The binder covered a helical surface of the flagellar protein FliJ from Flexistipes. This surface was rich in positively charged lysines and arginines, with leucines and isoleucines lying among them. The binder was a 69-residue minibinder with three helices.

Target sequence: MDLSQLETEINKMKADTLSMYGNKIDMTRQYIKKEERLIKRKEKILSRINSKLEGKVKRKEKKILKKLQEKLQTDIQNHKNQYEKLQKLENKFIDEYKEQREALGLYNHSFVDKYFNKDS

Starting binder: MKKKKKRRRRGRIEFEEGLLRRINESDLDDKEAKKVARKVRRLLVKALSSGKISKKDAKIFFKIILIIL

All structures and effects described here were predicted by models, and none was checked by experiment. Each mutant carried one replacement in the binder and was compared with the reference, the best design up to that point.

## Position 64

The first mutant had phenylalanine in place of the binder's Ile64, a third-helix residue that rested against the target's Ile64 and Leu65. Predicted affinity decreased sharply. The mutant could not be placed reliably on the target, so its contacts were unknown. A rigid aromatic ring may have been too bulky for a spot that accommodated isoleucine.

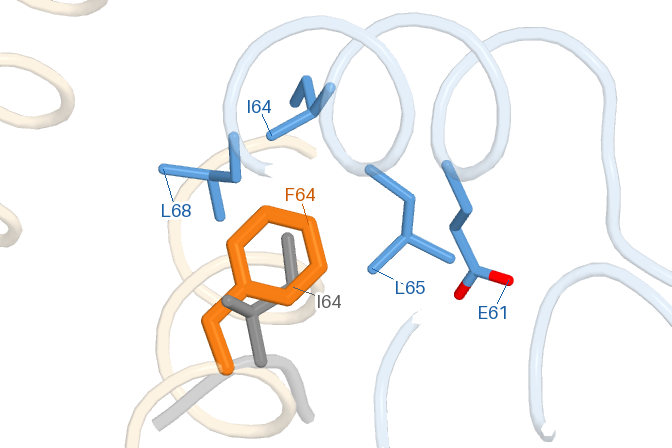
Phenylalanine (orange) in place of binder Ile64 (gray), with the target's Glu61, Ile64, Leu65 and Leu68 (blue). Each close-up shows one of several predicted models, with close polar atoms joined by dashes; the discussion ignores those that don't recur across predictions.

## Position 16

Tyrosine was put in place of Glu16, in the first helix, where the glutamate lay against the target's Ile64 and formed a salt bridge with its Lys67. The modelled interaction got weaker. Tyrosine found no lasting partner, and the binder shifted, with its Leu20 leaving the target's Lys71 and its Asn24 reaching the target's Leu72. Losing the negative charge probably removed a tether for this helix.

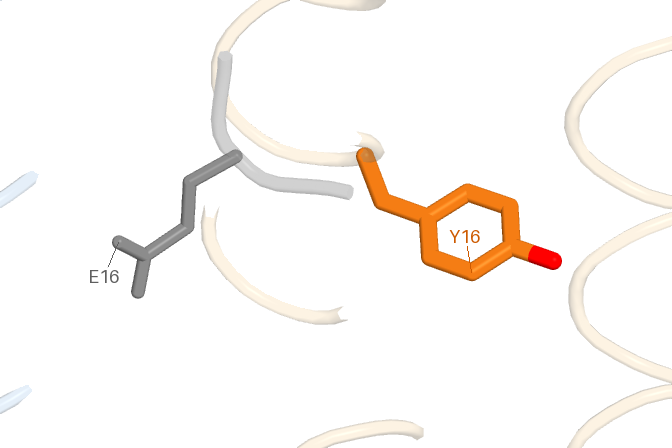
Tyrosine in place of Glu16, with the old binder overlaid on the new pose and no target residue near enough to draw.

## Position 63

This mutant carried valine in place of Lys63, a third-helix residue that paired with the target's Glu61 in a salt bridge. Predicted affinity fell by a large margin, and no dependable binding arrangement emerged. Valine cannot form that bridge and is also less suited to helices than lysine, so either property could have contributed.

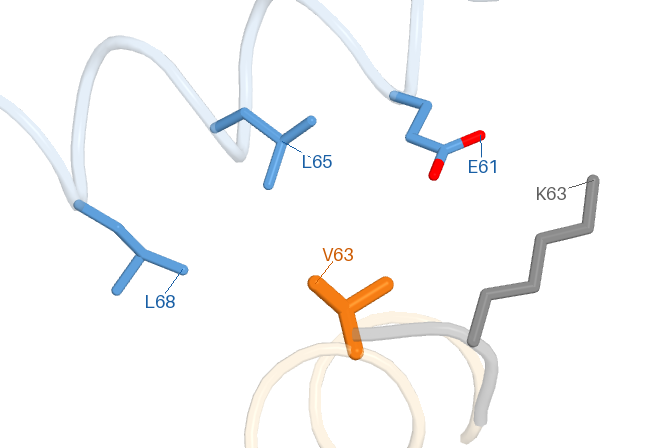
Valine in place of Lys63, shown with the target's Glu61, Leu65 and Leu68.

## Position 60

Asparagine went in place of Ile60, which sat in the third helix against the target's Lys60 and Glu61. The modelled interaction became much weaker, and the binder's position was left uncertain. Although both target residues are charged, their side chains have nonpolar stems. Isoleucine probably covered these in a way that a small polar amide could not.

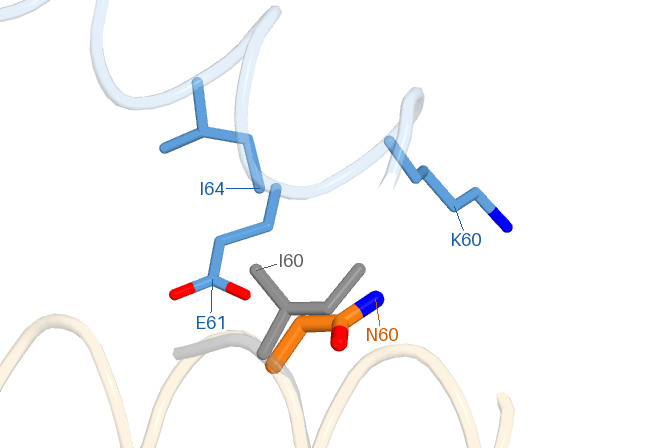
Asparagine in place of Ile60, beside the target's Lys60, Glu61 and Ile64.

## Position 57

With glutamine in place of Asp57, the replacement fell on a third-helix residue that formed a salt bridge with the target's Lys60. Predicted affinity decreased. Glutamine kept no regular contact with the target, and a backbone hydrogen bond between the binder's Ser26 and the target's Arg41 also disappeared. The neutral amide was likely a poorer partner for lysine than the carboxylate had been.

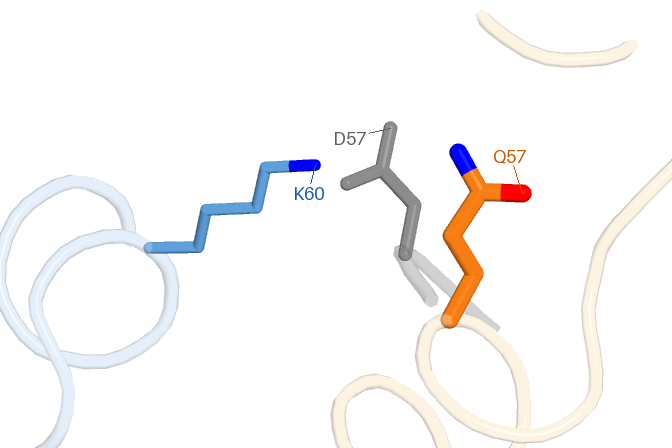
Glutamine in place of Asp57, with the target's Lys60.

## Position 13

Phenylalanine was tried in place of Ile13, a first-helix residue with no consistent hold on the target. The modelled interaction stayed about the same. The ring did not engage the target either, which probably explained the indifference. Other contacts varied without a net effect, including the loss of the salt bridge from the binder's Glu16 to the target's Lys67.

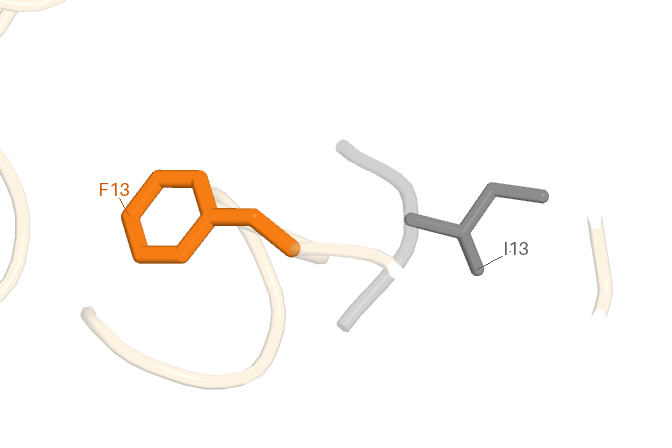
Phenylalanine in place of Ile13, with the old binder overlaid on the new pose and no target residue close enough to show.

## Position 17

The next mutant had asparagine in place of Glu17, also in the first helix and without a regular target partner. Predicted affinity hardly changed. Asparagine likewise stayed clear of the target, while the binder's Asn24 switched its hydrogen bond from the target's Lys42 to Lys71. An unpaired negative charge here apparently added little, even near so basic a surface.

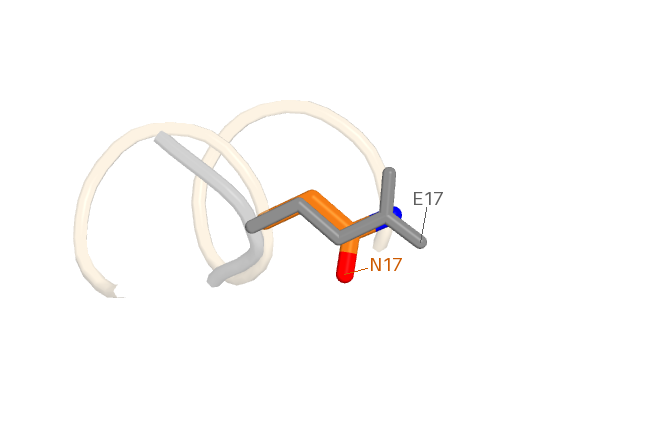
Asparagine in place of Glu17, with the old binder superimposed on the new pose and no target residue in drawing range.

## Position 60 again

Tyrosine was put in place of Ile60, the binder residue lying against the target's Lys60 and Glu61. A large decrease in predicted affinity followed, with no trustworthy placement of the binder. Taken with the asparagine mutant, this suggested that the site needed both the nonpolar character and the compact shape of isoleucine, since a large aromatic side chain was no substitute.

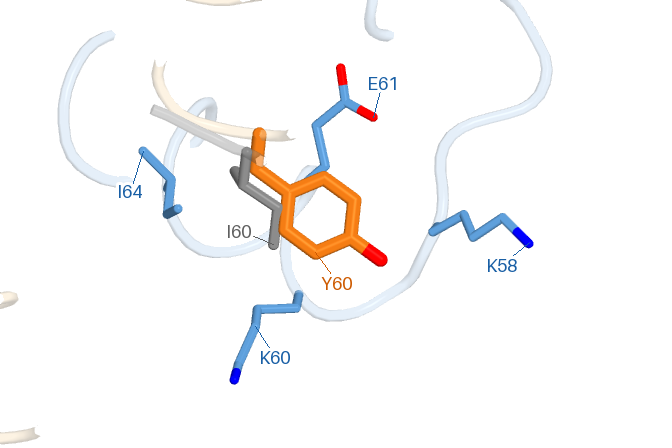
Tyrosine in place of Ile60, among the target's Lys58, Lys60, Glu61 and Ile64.

## Position 68

This mutant had phenylalanine in place of the binder's Ile68, near the end of the third helix, which only grazed the target's Arg41 and Ile45. The modelled interaction got much stronger, and the mutant became the reference.

Phe68 nestled against the target's Ile45 and Leu68 and made a backbone hydrogen bond with its Arg41. The larger side chain probably reached a hydrophobic patch that isoleucine had left mostly uncovered. The second helix also engaged: the binder's Asp30 formed salt bridges with the target's Arg41 and Lys44, and its Ala33 settled against that same arginine. In exchange, the first helix gave up contacts with the target's Lys42 and Lys71. The gain may thus have reflected a reseating of the binder as well as the ring's own contacts.

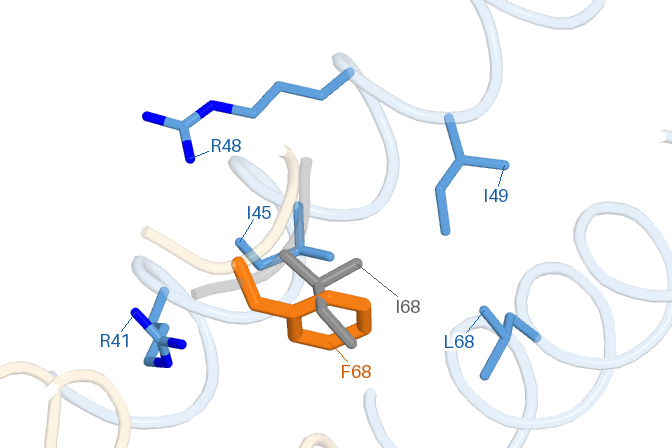
Phenylalanine in place of binder Ile68, with the target's Arg41, Ile45, Arg48, Ile49 and Leu68.

## Position 24

On the Phe68 reference, phenylalanine was introduced in place of Asn24, a first-helix residue that touched the target's Leu72. Predicted affinity was essentially unchanged. The ring spread across the target's Leu68, Lys71 and Leu72, but the binder's Leu20 lost touch with that Leu68, and its Lys63 lost the bridge to the target's Glu61. The gains and losses may have cancelled out.

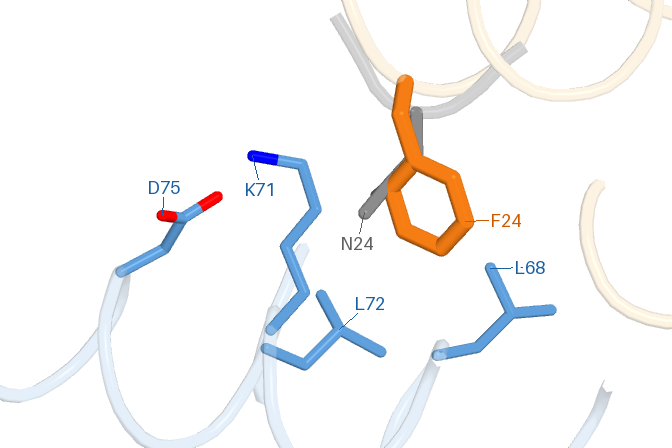
Phenylalanine in place of Asn24, with the target's Leu68, Lys71, Leu72 and Asp75.

## Position 67

Arginine went in place of the binder's Ile67, in the third helix. The isoleucine lay against the target's Arg48, Ile49 and Lys52, with a backbone hydrogen bond to Arg48. The modelled interaction weakened greatly, and the complex no longer had a well-defined arrangement. Arginine would have brought a positive charge beside basic target residues while removing a snug nonpolar contact, a likely reason for the decrease.

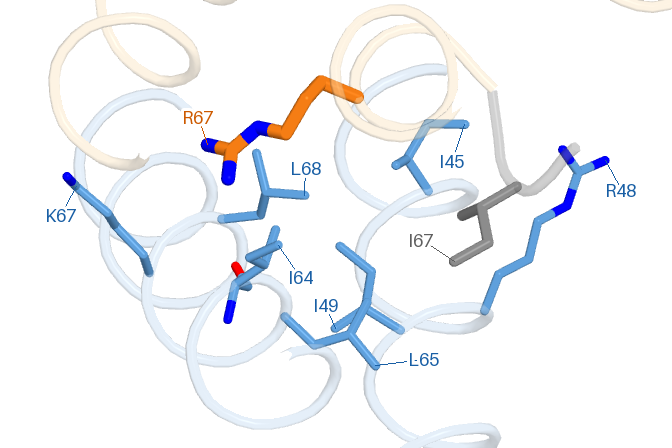
Arginine in place of binder Ile67, overlaid on the earlier design's pose, with target residues including Ile45, Arg48 and Ile49.

## Position 26

This mutant carried glycine in place of Ser26, in the loop after the first helix, which made a backbone hydrogen bond with the target's Lys42. Predicted affinity increased, and the mutant took over as the reference, now with both Gly26 and Phe68.

Glycine only brushed the target's Lys42. The binder's Leu20 also parted from the target's Leu68, and its Lys63 from the target's Glu61, so the contacts did not explain the gain. Glycine permits backbone angles that are unfavorable for other residues, and it may have let the loop settle more easily.

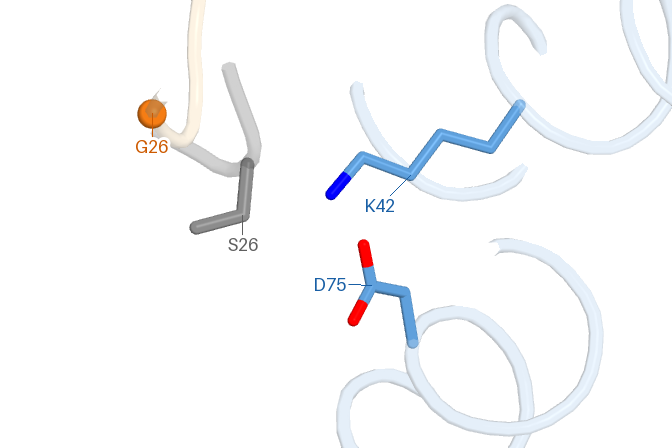
Glycine in place of Ser26, with the target's Lys42 and Asp75.

## Position 12

Glutamine was tested in place of Arg12, a first-helix residue that had no persistent target contact in this reference. The modelled interaction was about as strong as before. Glutamine just reached the target's Lys60, and the binder's Leu20 regained contact with the target's Leu68. Arg12 had been near Lys60 in the starting design, but there was probably little repulsion left to relieve.

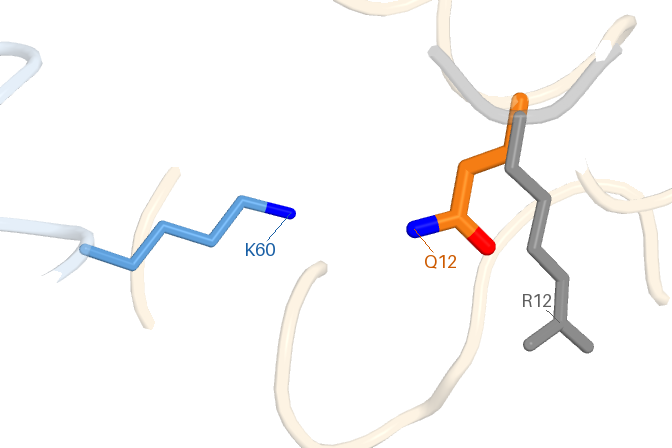
Glutamine in place of Arg12, with the target's Lys60.

## Position 20

The next replacement was aspartate in place of Leu20, in the first helix, which rested on the target's Ile64. Predicted affinity dropped steeply. Aspartate lay against the target's Lys71 instead, and the binder's Glu16 and Asn24 lost their respective partners, the target's Lys60 and Leu68. A short, charged side chain was presumably unable to cover the hydrophobic surface as leucine had.

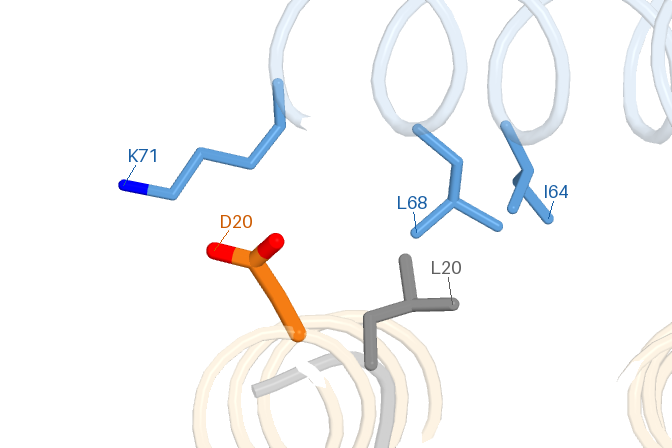
Aspartate in place of Leu20, with the target's Ile64, Leu68 and Lys71.

## Position 20 again

Glutamine, longer than aspartate and uncharged, was put in place of Leu20 and its contact with the target's Ile64. Here too the modelled interaction got much weaker. The binder shifted, Gln20 hydrogen-bonded to the target's Asp75, and the binder's Asn24 and Asp27 came away from the target's Leu68 and Leu38. Because both polar replacements fared badly, the loss of leucine's hydrophobic contact was a likelier cause than charge alone.

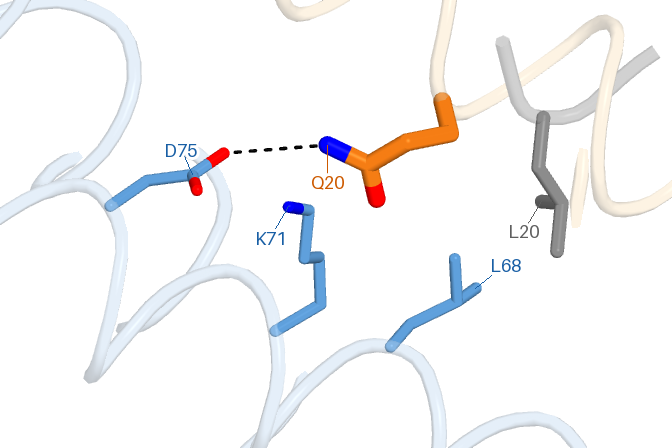
Glutamine in place of Leu20, with the old binder overlaid on the new pose and the target's Leu68, Lys71 and Asp75.

## Position 34

This mutant had histidine in place of the binder's Lys34, a second-helix residue close to the like charge of the target's Lys44. Predicted affinity decreased. Histidine made no lasting target contact, and the binder's Asp27, Asp30 and Ala33 lost contacts with the target's Leu38, Lys44 and Arg41, respectively. Any relief from repulsion was apparently outweighed, perhaps because lysine had helped keep this stretch of the binder in shape.

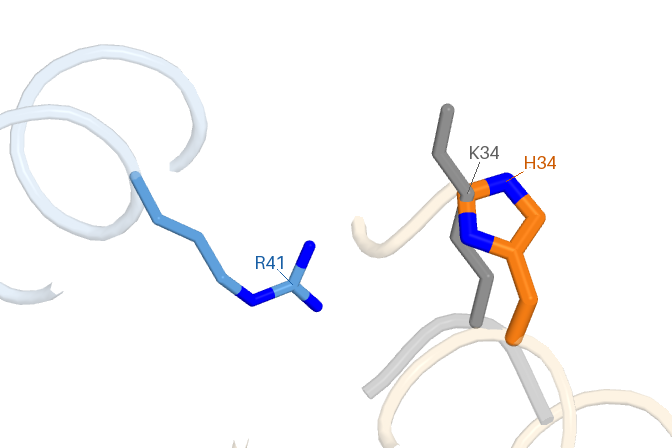
Histidine in place of binder Lys34, with the target's Arg41.

## Position 29

Asparagine was put in place of Asp29, a loop residue just before the second helix that lightly touched the target's Leu38 and Arg41. The modelled interaction got weaker. Asparagine did not keep those contacts, and the neighboring Asp30 lost its salt bridge to the target's Lys44. New bridges from the binder's Glu17 and Lys63 did not compensate. Since the two side chains are similar in shape, the negative charge probably mattered beside this basic patch.

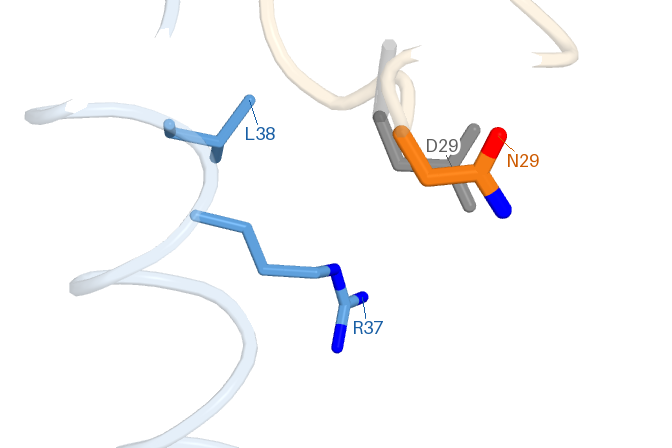
Asparagine in place of Asp29, with the target's Arg37 and Leu38.

## The best design and the target's preferences

The best design had phenylalanine in place of Ile68 and glycine in place of Ser26. Its interface was modelled with confidence, and its predicted affinity was far higher than that of the starting binder.

Final binder: MKKKKKRRRRGRIEFEEGLLRRINEGDLDDKEAKKVARKVRRLLVKALSSGKISKKDAKIFFKIILIFL

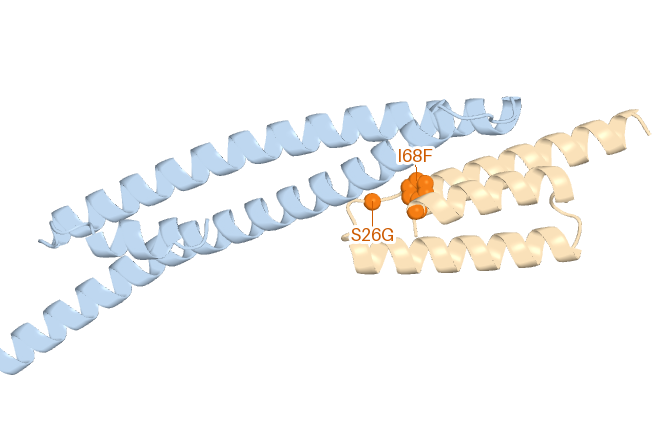
The final complex, with the target in pale blue, the binder in pale orange and the side chains that differ from the start as orange spheres.

The predictions favored a nonpolar core matched in size to the target. The binder's Ile60, Ile64 and Ile67 met the target's Lys60 and Glu61, its Ile64, and its Arg48, Ile49 and Lys52, respectively. The binder's Leu20 and Phe61 also covered the target's Ile64, although Phe61 was never varied. Extra bulk paid off at binder position 68, where a ring reached the target's Ile45 and Leu68.

Around that core, the models favored acidic side chains facing the target's positive charges: binder Glu16 and Asp57 at the target's Lys60, and binder Asp29 near its Arg41. The binder's Asp27 and Asp30 added salt bridges but were not varied. Glycine was preferred to serine at loop position 26, while binder positions 12, 13, 17 and 24 tolerated the replacements tried.

The predictions argued against aromatic rings at binder positions 60 and 64, polar side chains at 20 and 60, arginine at 67, and removal of the acids at 16, 29 and 57. They also favored keeping the binder's Lys34 and Lys63, even though neither had an attractive target contact in the final model.